User: The target is a methyltransferase domain protein from Caulobacteraceae.

Target sequence: MRALQDIQGLKFPDDYVIRHFYKTGLHNRKGHVLEVGCAAGNNLMLYADYGWQVTGVDILPEALAQARHNLGPDATLIEASADDGLPAGITQPVDVVLLPNVLCYLRDEGVAALAKAVCAHAAPGASLFVRTRLIDDYRYSKGEPAGPDSFILDTVETGEAGLFHRFYSRDALVDLITGAFGVVNPSIFHIRFDNHQAGQLIANNSDLVIWGEMAS

Starting minibinder: GLSWVEMMGVLYEEPGLTEDDIDELVSKIDGLTEDDTQIVKDFALKVAADGNAVTDEELNEVKEIFANL

The predicted pose of the binder on its target:
Amino acid sequence: MRALQDIQGLKFPDDYVIRHFYKTGLHNRKGHVLEVGCAAGNNLMLYADYGWQVTGVDILPEALAQARHNLGPDATLIEASADDGLPAGITQPVDVVLLPNVLCYLRDEGVAALAKAVCAHAAPGASLFVRTRLIDDYRYSKGEPAGPDSFILDTVETGEAGLFHRFYSRDALVDLITGAFGVVNPSIFHIRFDNHQAGQLIANNSDLVIWGEMAS
Amino acid sequence: GLSWVEMMGVLYEEPGLTEDDIDELVSKIDGLTEDDTQIVKDFALKVAADGNAVTDEELNEVKEIFANL
């Protein structure tokens, strides 16, 4: 078991990734998990600790170096953009796909390409997890318009200034997940929260979490 | 000792956890001070009742306690 002080980057899995893992019984089985936008691997560490095969994709080589440190030699870690789907080198089938805080950074055509690739890699009944920002999130409209519900953010306080962001209405996101990703009977959680960050209150964060089984 | 992920797993999976069940669960966390024990117990009771009612501030407080063990 890894000591917390030895972990690089975020030390804990996303609280809803934990909830998904236990509520859907993934802690009682083995399989292959893919995370797109895996950063330093905080979510993948949960799965690795339960004996899952883990694959992470991220565009940032520094993040993947941290993920290698945290996950050890057996993890598959691939430097790639998700804009054109999934890179080569991902063992099929994939039993769980984690998309936490990644769809908001992709343009619509990138999301479509990713959905197609995810469906092509997924095992029958694979579980999909998504978390992304809604249009009532405080960042909405803070920056130059860049398409429907999309902006080049100017929010320096979160380190996102200059980044493309696509926000979703609840209905648009549900339609995407049940449509292009093929999820049936999803579980849905609307999360409104305030963050305290470096002595600053960052209020009115709004996310939707959706998870469920992908149709074969 | 009981880790953050293990505690959250029990709280999310087990229906009907009583106050005594929570006391036993929290007793498995090594190194808690008396004050921190009460904070963790109050948090765990709240999660067991309704995990969606817990604020980010409450989550971060307890995560910080675990990070400093």
């Amino acid at each position: 078991m890894r000591a917390l002080q030895d972990i690089q980057g975020l030390k804990f899995p996303d609280d809803y990734v934990i909830r998904h893992f236990y509520k859907t019984g993934l802690h009682n089985r083995k399989g292959h998990v893919l995370e797109v936008g895996c950063a330093a691997g905080n979510n993948l560490m949960l799965y690795a600790d339960y004996g899952w095969q883990v694959t992470g994709v991220d565009i940032l080589p520094e993040a993947l170096a941290q993920a290698r440190h945290n996950l050890g030699p057996d993890a598959t870690l691939i430097e790639a953009s998700a804009d054109d789907g999934l890179p080569a080198g991902i063992t099929q089938p994939v039993d769980v796909v984690l998309l936490p805080n990644v769809l908001c950074y992709l343009r619509d055509e990138g999301v479509a390409a990713l959905a197609k690739a995810v469906c092509a890699h997924a095992a029958p009944g694979a579980s999909l997890f998504v978390r992304t920002r809604l249009i009532d999130d405080y960042r909405y409209s803070k920056g130059e318009p860049a398409g429907p519900d999309s902006f080049i953010l100017d929010t320096v306080e979160t380190g996102e200034a200059g980044l493309f962001h696509r926000f979703y209405s609840r209905d648009a996101l549900v339609d995407l997940i049940t449509g292009a990703f093929g999820v049936v009977n999803p579980s849905i959680f609307h999360i409104r929260f305030d963050n305290h960050q470096a002595g600053q209150l960052i209020a009115n964060n709004s996310d939707l979490v959706i998870w469920g089984e992908m149709a074969s | 000792g009981l880790s953050w992920v293990e505690m959250m797993g029990v709280l999310y999976e087990e229906p009907g956890l009583t106050e005594d069940d929570i006391d036993e669960l929290v007793s498995k966390i090594d190194g808690l001070t008396e004050d921190d024990t009460q904070i963790v117990k109050d948090f765990a009771l709240k999660v067991a009742a309704d995990g969606n009612a817990v604020t980010d501030e409450e989550l971060n407080e307890v995560k910080e306690i675990f990070a400093n063990l």

All structures and binding outcomes here are computed predictions, not laboratory measurements.

What happens in round 1, with M8→S in the binder's first helix?

Reply: M8→S comes out behind the starting design in the prediction, so the start remains the baseline. The methionine only grazes target I18, yet with serine the binder has no reliable placement. A small polar side chain may support the helix less well, though that is an inference.

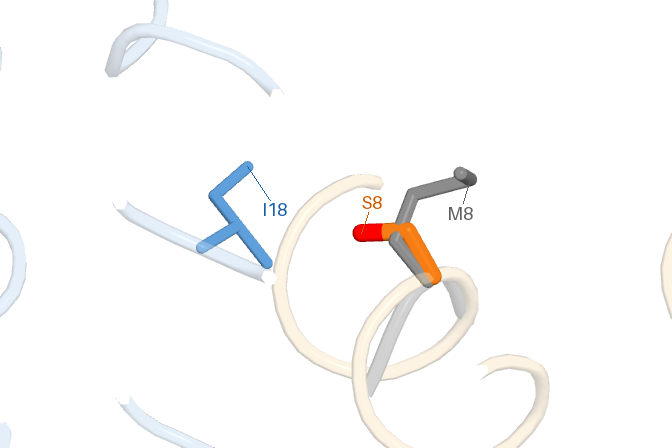
M8→S beside target I18, with the old side chain in gray, the new one in orange and the target in blue. The close-ups each come from a single predicted structure, whose polar contacts are dashed; the text goes by what most predictions agree on, which may be fewer bonds.

User: How does E6→D, in the same helix, fare in round 2?

Reply: It comes out behind in the prediction and is dropped. Binder E6 lightly brushes target Y22, and the aspartate variant cannot be placed with confidence. The charge is unchanged, so aspartate's shorter reach or lower tendency to form helices may matter.

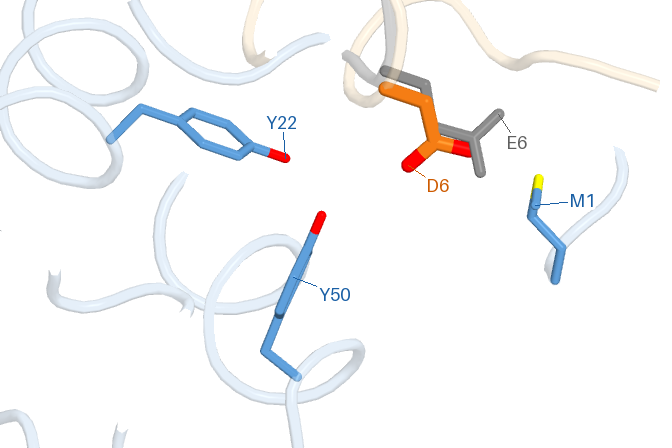
E6→D with target M1, Y22 and Y50.

User: Round 3 pairs W4→N in helix 1 with E57→Y in helix 4. What follows?

Reply: The prediction puts the pair behind, and the baseline stands. Binder W4 rests against target F12, while binder E57 only skims target H196. The variant has no dependable pose. Losing the aromatic contact with F12 is a plausible cause, but neither mutation is tested alone.

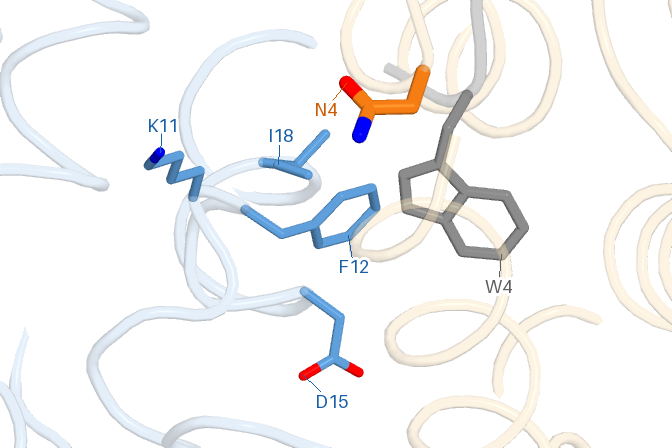
W4→N with target K11, F12, D15 and I18.

User: What about E58→D with A67→L, both in helix 4, in round 4?

Reply: Together they come out far ahead in the prediction, and both join the baseline. Binder position 58 makes no lasting target contact in either form. At 67, alanine touches only target F12, whereas leucine also reaches L4 and K11. Fuller coverage of this largely nonpolar patch could explain the gain, although the result belongs to the pair.

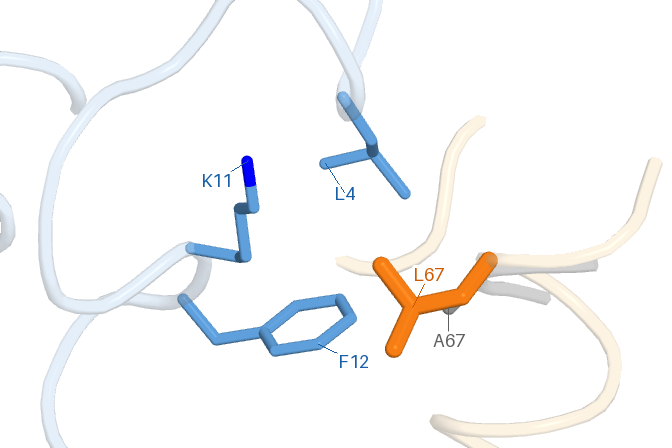
A67→L with target L4, K11 and F12.

User: What does E6→L do in round 5?

Reply: It falls far behind in the prediction, so E6 stays. The glutamate makes only glancing contact with target M1 and Y22, and leucine leaves the binder's placement uncertain. Such light contacts do not explain so large a loss.

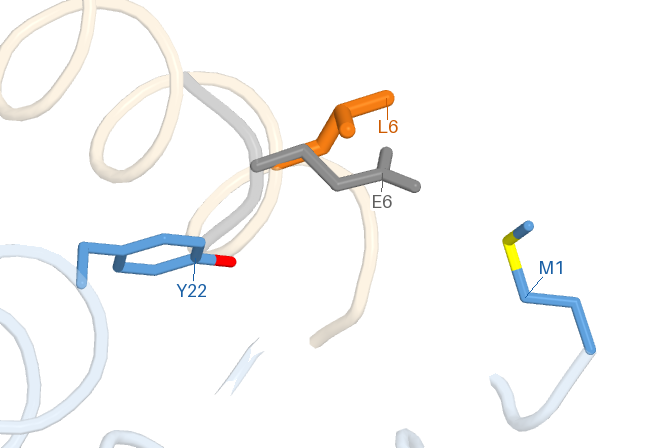
E6→L with target M1 and Y22.

User: And L59→F, in helix 4, in round 6?

Reply: It comes out about level in the prediction, and the baseline keeps L59. Both side chains lie against target D15. The larger ring finds no new partner, suggesting that extra bulk is tolerated here but adds little.

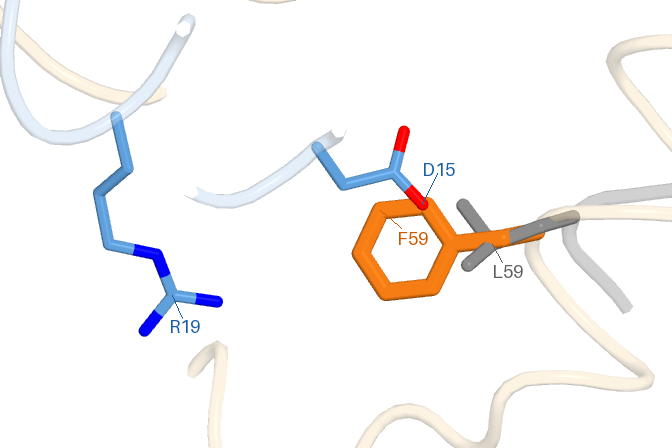
L59→F with target D15 and R19.

User: Round 7 tries K63→E, a turn further along. How does it compare?

Reply: K63→E comes out far behind in the prediction and is discarded. The lysine lies against target F12 and forms a salt bridge with target D15. Glutamate keeps the F12 contact but loses the bridge, and its negative charge is probably unwelcome near D15.

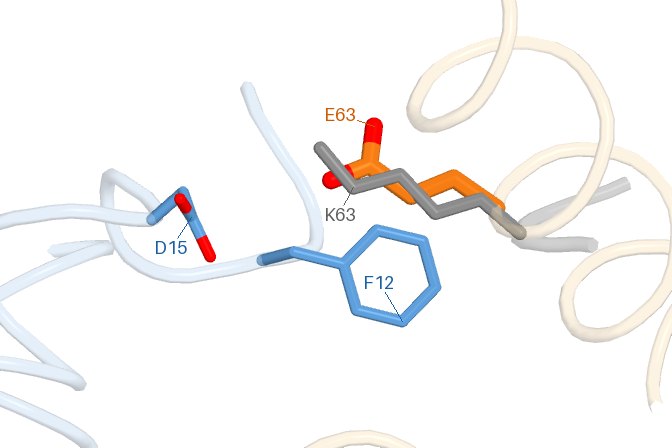
K63→E with target F12 and D15.

User: What comes of G51→E, in a binder loop, in round 8?

Reply: This mutation comes out far ahead in the prediction and is carried forward. Glycine hardly meets target R19. Glutamate settles against it, makes a backbone hydrogen bond with it, and forms salt bridges with target R19 and K23. The likely benefit is an acidic side chain matched to the basic face of a target helix.

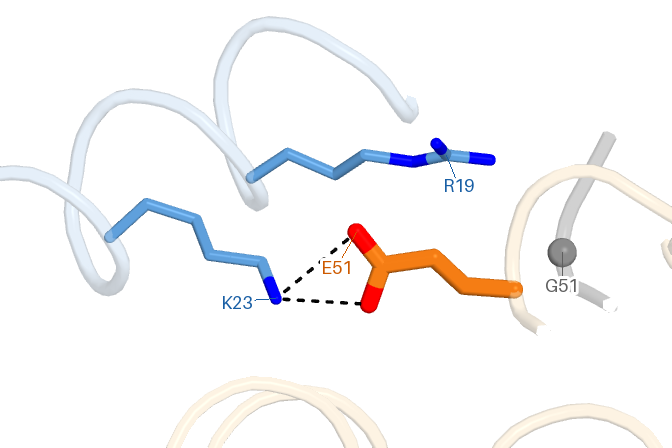
G51→E with target R19 and K23.

User: How about Y12→S, in helix 1, in round 9?

Reply: In the prediction it lands far behind, so Y12 stays. The tyrosine presses against target I18 and R19 and has a backbone hydrogen bond with target K23. Serine keeps only that bond, and neighbouring binder E13 loses its packing against target H27. The ring appears to provide support that the backbone bond cannot replace.

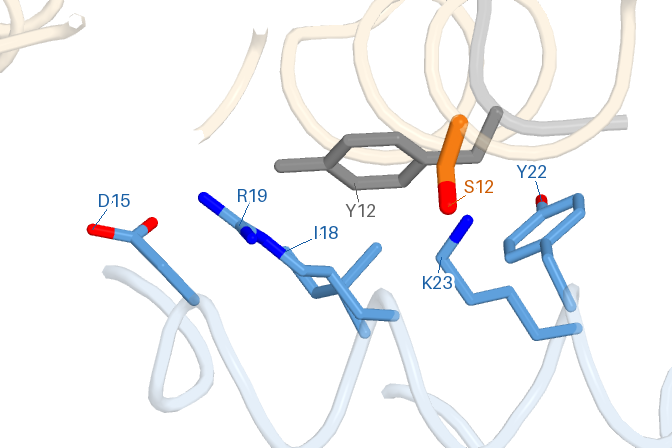
Y12→S with target D15, I18, R19, Y22 and K23.

User: What is the outcome of K63→T in round 10?

Reply: It comes out far behind in the prediction and is not kept. Both residues touch target F12, and binder Y12 even gains a hydrogen bond to target R19. The lysine's salt bridge to D15 does not appear in this baseline's model, so the contacts leave the loss unexplained. Threonine's branched side chain may suit the helix poorly.

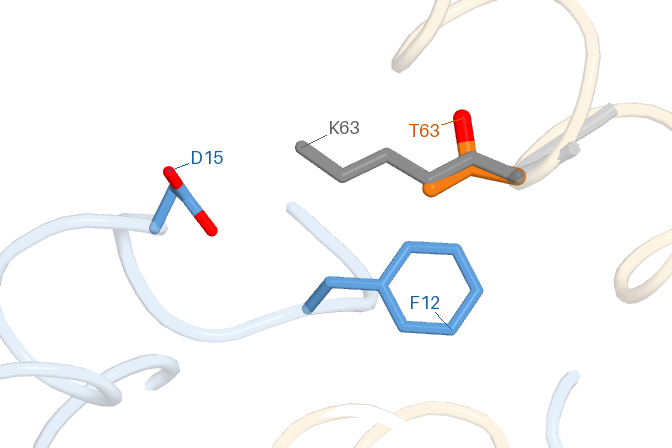
K63→T with target F12 and D15.

User: Round 11 combines L59→K and F66→M in helix 4. Where does that land?

Reply: The pair comes out behind in the prediction, leaving the baseline unchanged. Binder K59 keeps leucine's contact with target D15 and adds a salt bridge, but sits near the equally positive target R19. Binder position 66 just brushes target L4 either way. Elsewhere, binder D56 comes close to the negative D15, and binder E51 loses its backbone hydrogen bond with R19. Repulsion may outweigh the new bridge, though the mutations' effects cannot be separated.

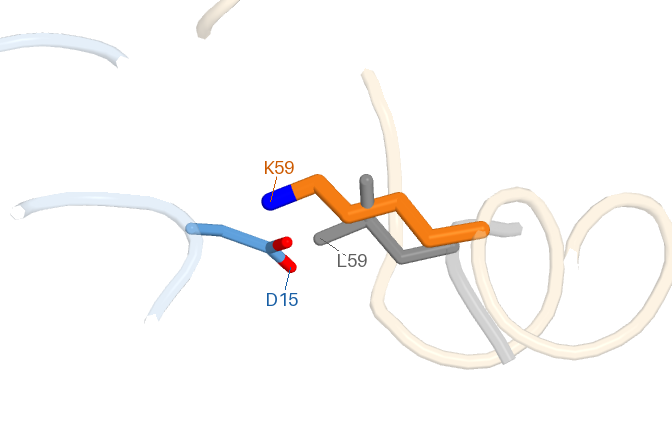
L59→K with target D15.

User: What does round 12 show for E6→P?

Reply: The prediction places it behind, and E6 is retained. Glutamate skims target M1, while proline skims M1 and Y22. That small difference offers no explanation, although proline may disturb the start of helix 1.

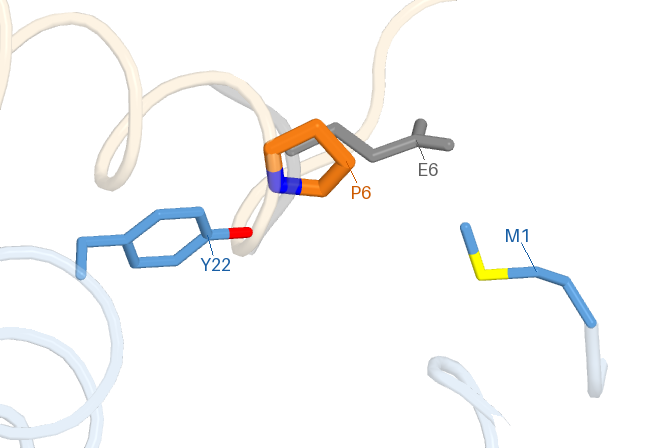
E6→P with target M1 and Y22.

User: And W4→Y in round 13?

Reply: It comes out ahead in the prediction and enters the baseline. Tyrosine preserves tryptophan's contact with target F12 and adds a hydrogen bond to target D15, while binder Y12 gains packing against target K23. Together with the asparagine variant in round 3, this suggests that the site favors an aromatic ring, especially one with a polar tip that reaches D15.

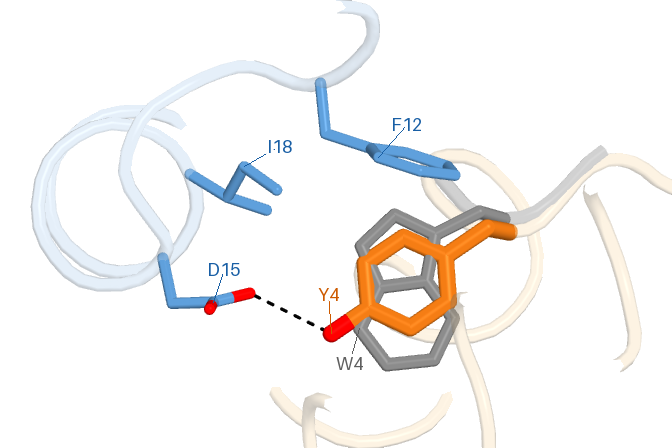
W4→Y with target F12, D15 and I18.

User: How do Y12→E and K63→W fare together in round 14?

Reply: They come out far behind in the prediction, and neither is adopted. In the baseline, binder Y12 lies across target I18, R19 and K23, while binder K63 touches target F12 and bridges to D15. The variant has no trustworthy placement. Other single substitutions at both positions also fall far behind, so either mutation could be responsible.

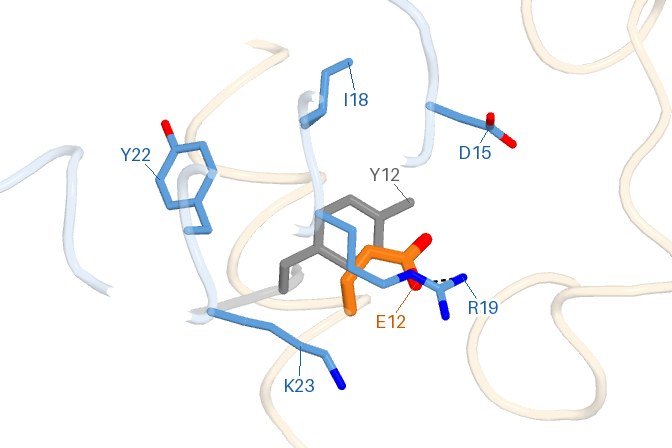
Y12→E with target D15, I18, R19, Y22 and K23.

User: What happens with E13→T, in helix 1, in round 15?

Reply: The variant comes out ahead in the prediction and becomes the baseline. Threonine gives up glutamate's hydrogen bond to target H27 but still rests against that residue, and now against target Y22 too. Binder Y12 also gains contact with Y22, while binder L67 loses its packing with target L4. Closer packing around Y22 seems to outweigh those losses.

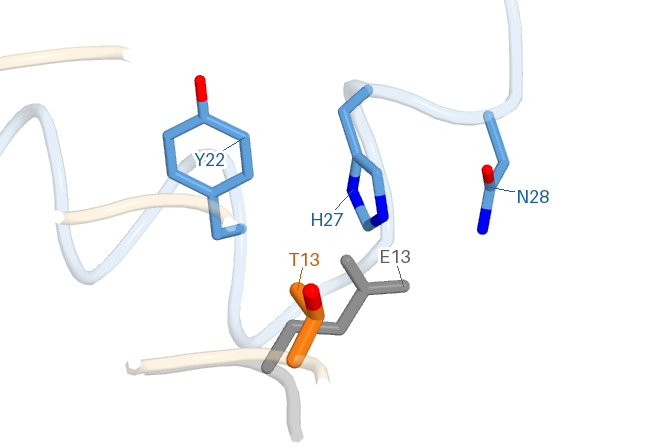
E13→T with target Y22, H27 and N28.

User: Which design is best overall?

Reply: The variant carrying W4→Y, E13→T, G51→E, E58→D and A67→L comes out far ahead of the start in the prediction, with a confidently modelled interface.

Its sequence: GLSYVEMMGVLYTEPGLTEDDIDELVSKIDGLTEDDTQIVKDFALKVAADENAVTDEDLNEVKEIFLNL

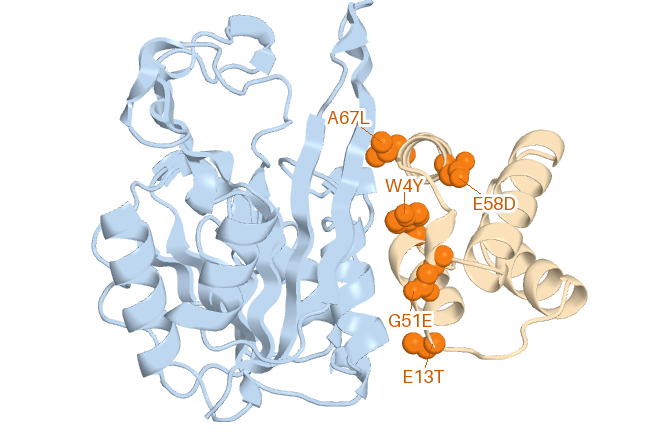
The whole final complex, with the target in pale blue, the binder in pale orange and side chains that differ from the start as orange spheres.

User: What does this target want from a binder?

Reply: The predictions favor nonpolar packing around target F12, with complementary charges nearby. On binder helix 1, they favor tyrosine at 4 to meet target F12, I18 and D15, and tyrosine at 12 to span target I18, R19, Y22 and K23. A compact threonine at 13 suits target Y22 and H27.

In the binder's loop, they favor glutamate at 51, facing target R19 and K23, beside binder N52, which hydrogen bonds to R19. On helix 4, they favor lysine at 63, against target F12 and D15. Leucine at 67 probably helps by covering target K11 and F12, though it is only tested alongside E58→D. Binder position 59 accepts leucine or phenylalanine.

The predictions argue against removing the binder's ring at 12, and probably at 4, or replacing its K63 with glutamate or threonine. A positive charge at 59, close to target R19, is also suspect. Light contact does not make a position free to change: every replacement tried for binder E6 and M8 comes out behind.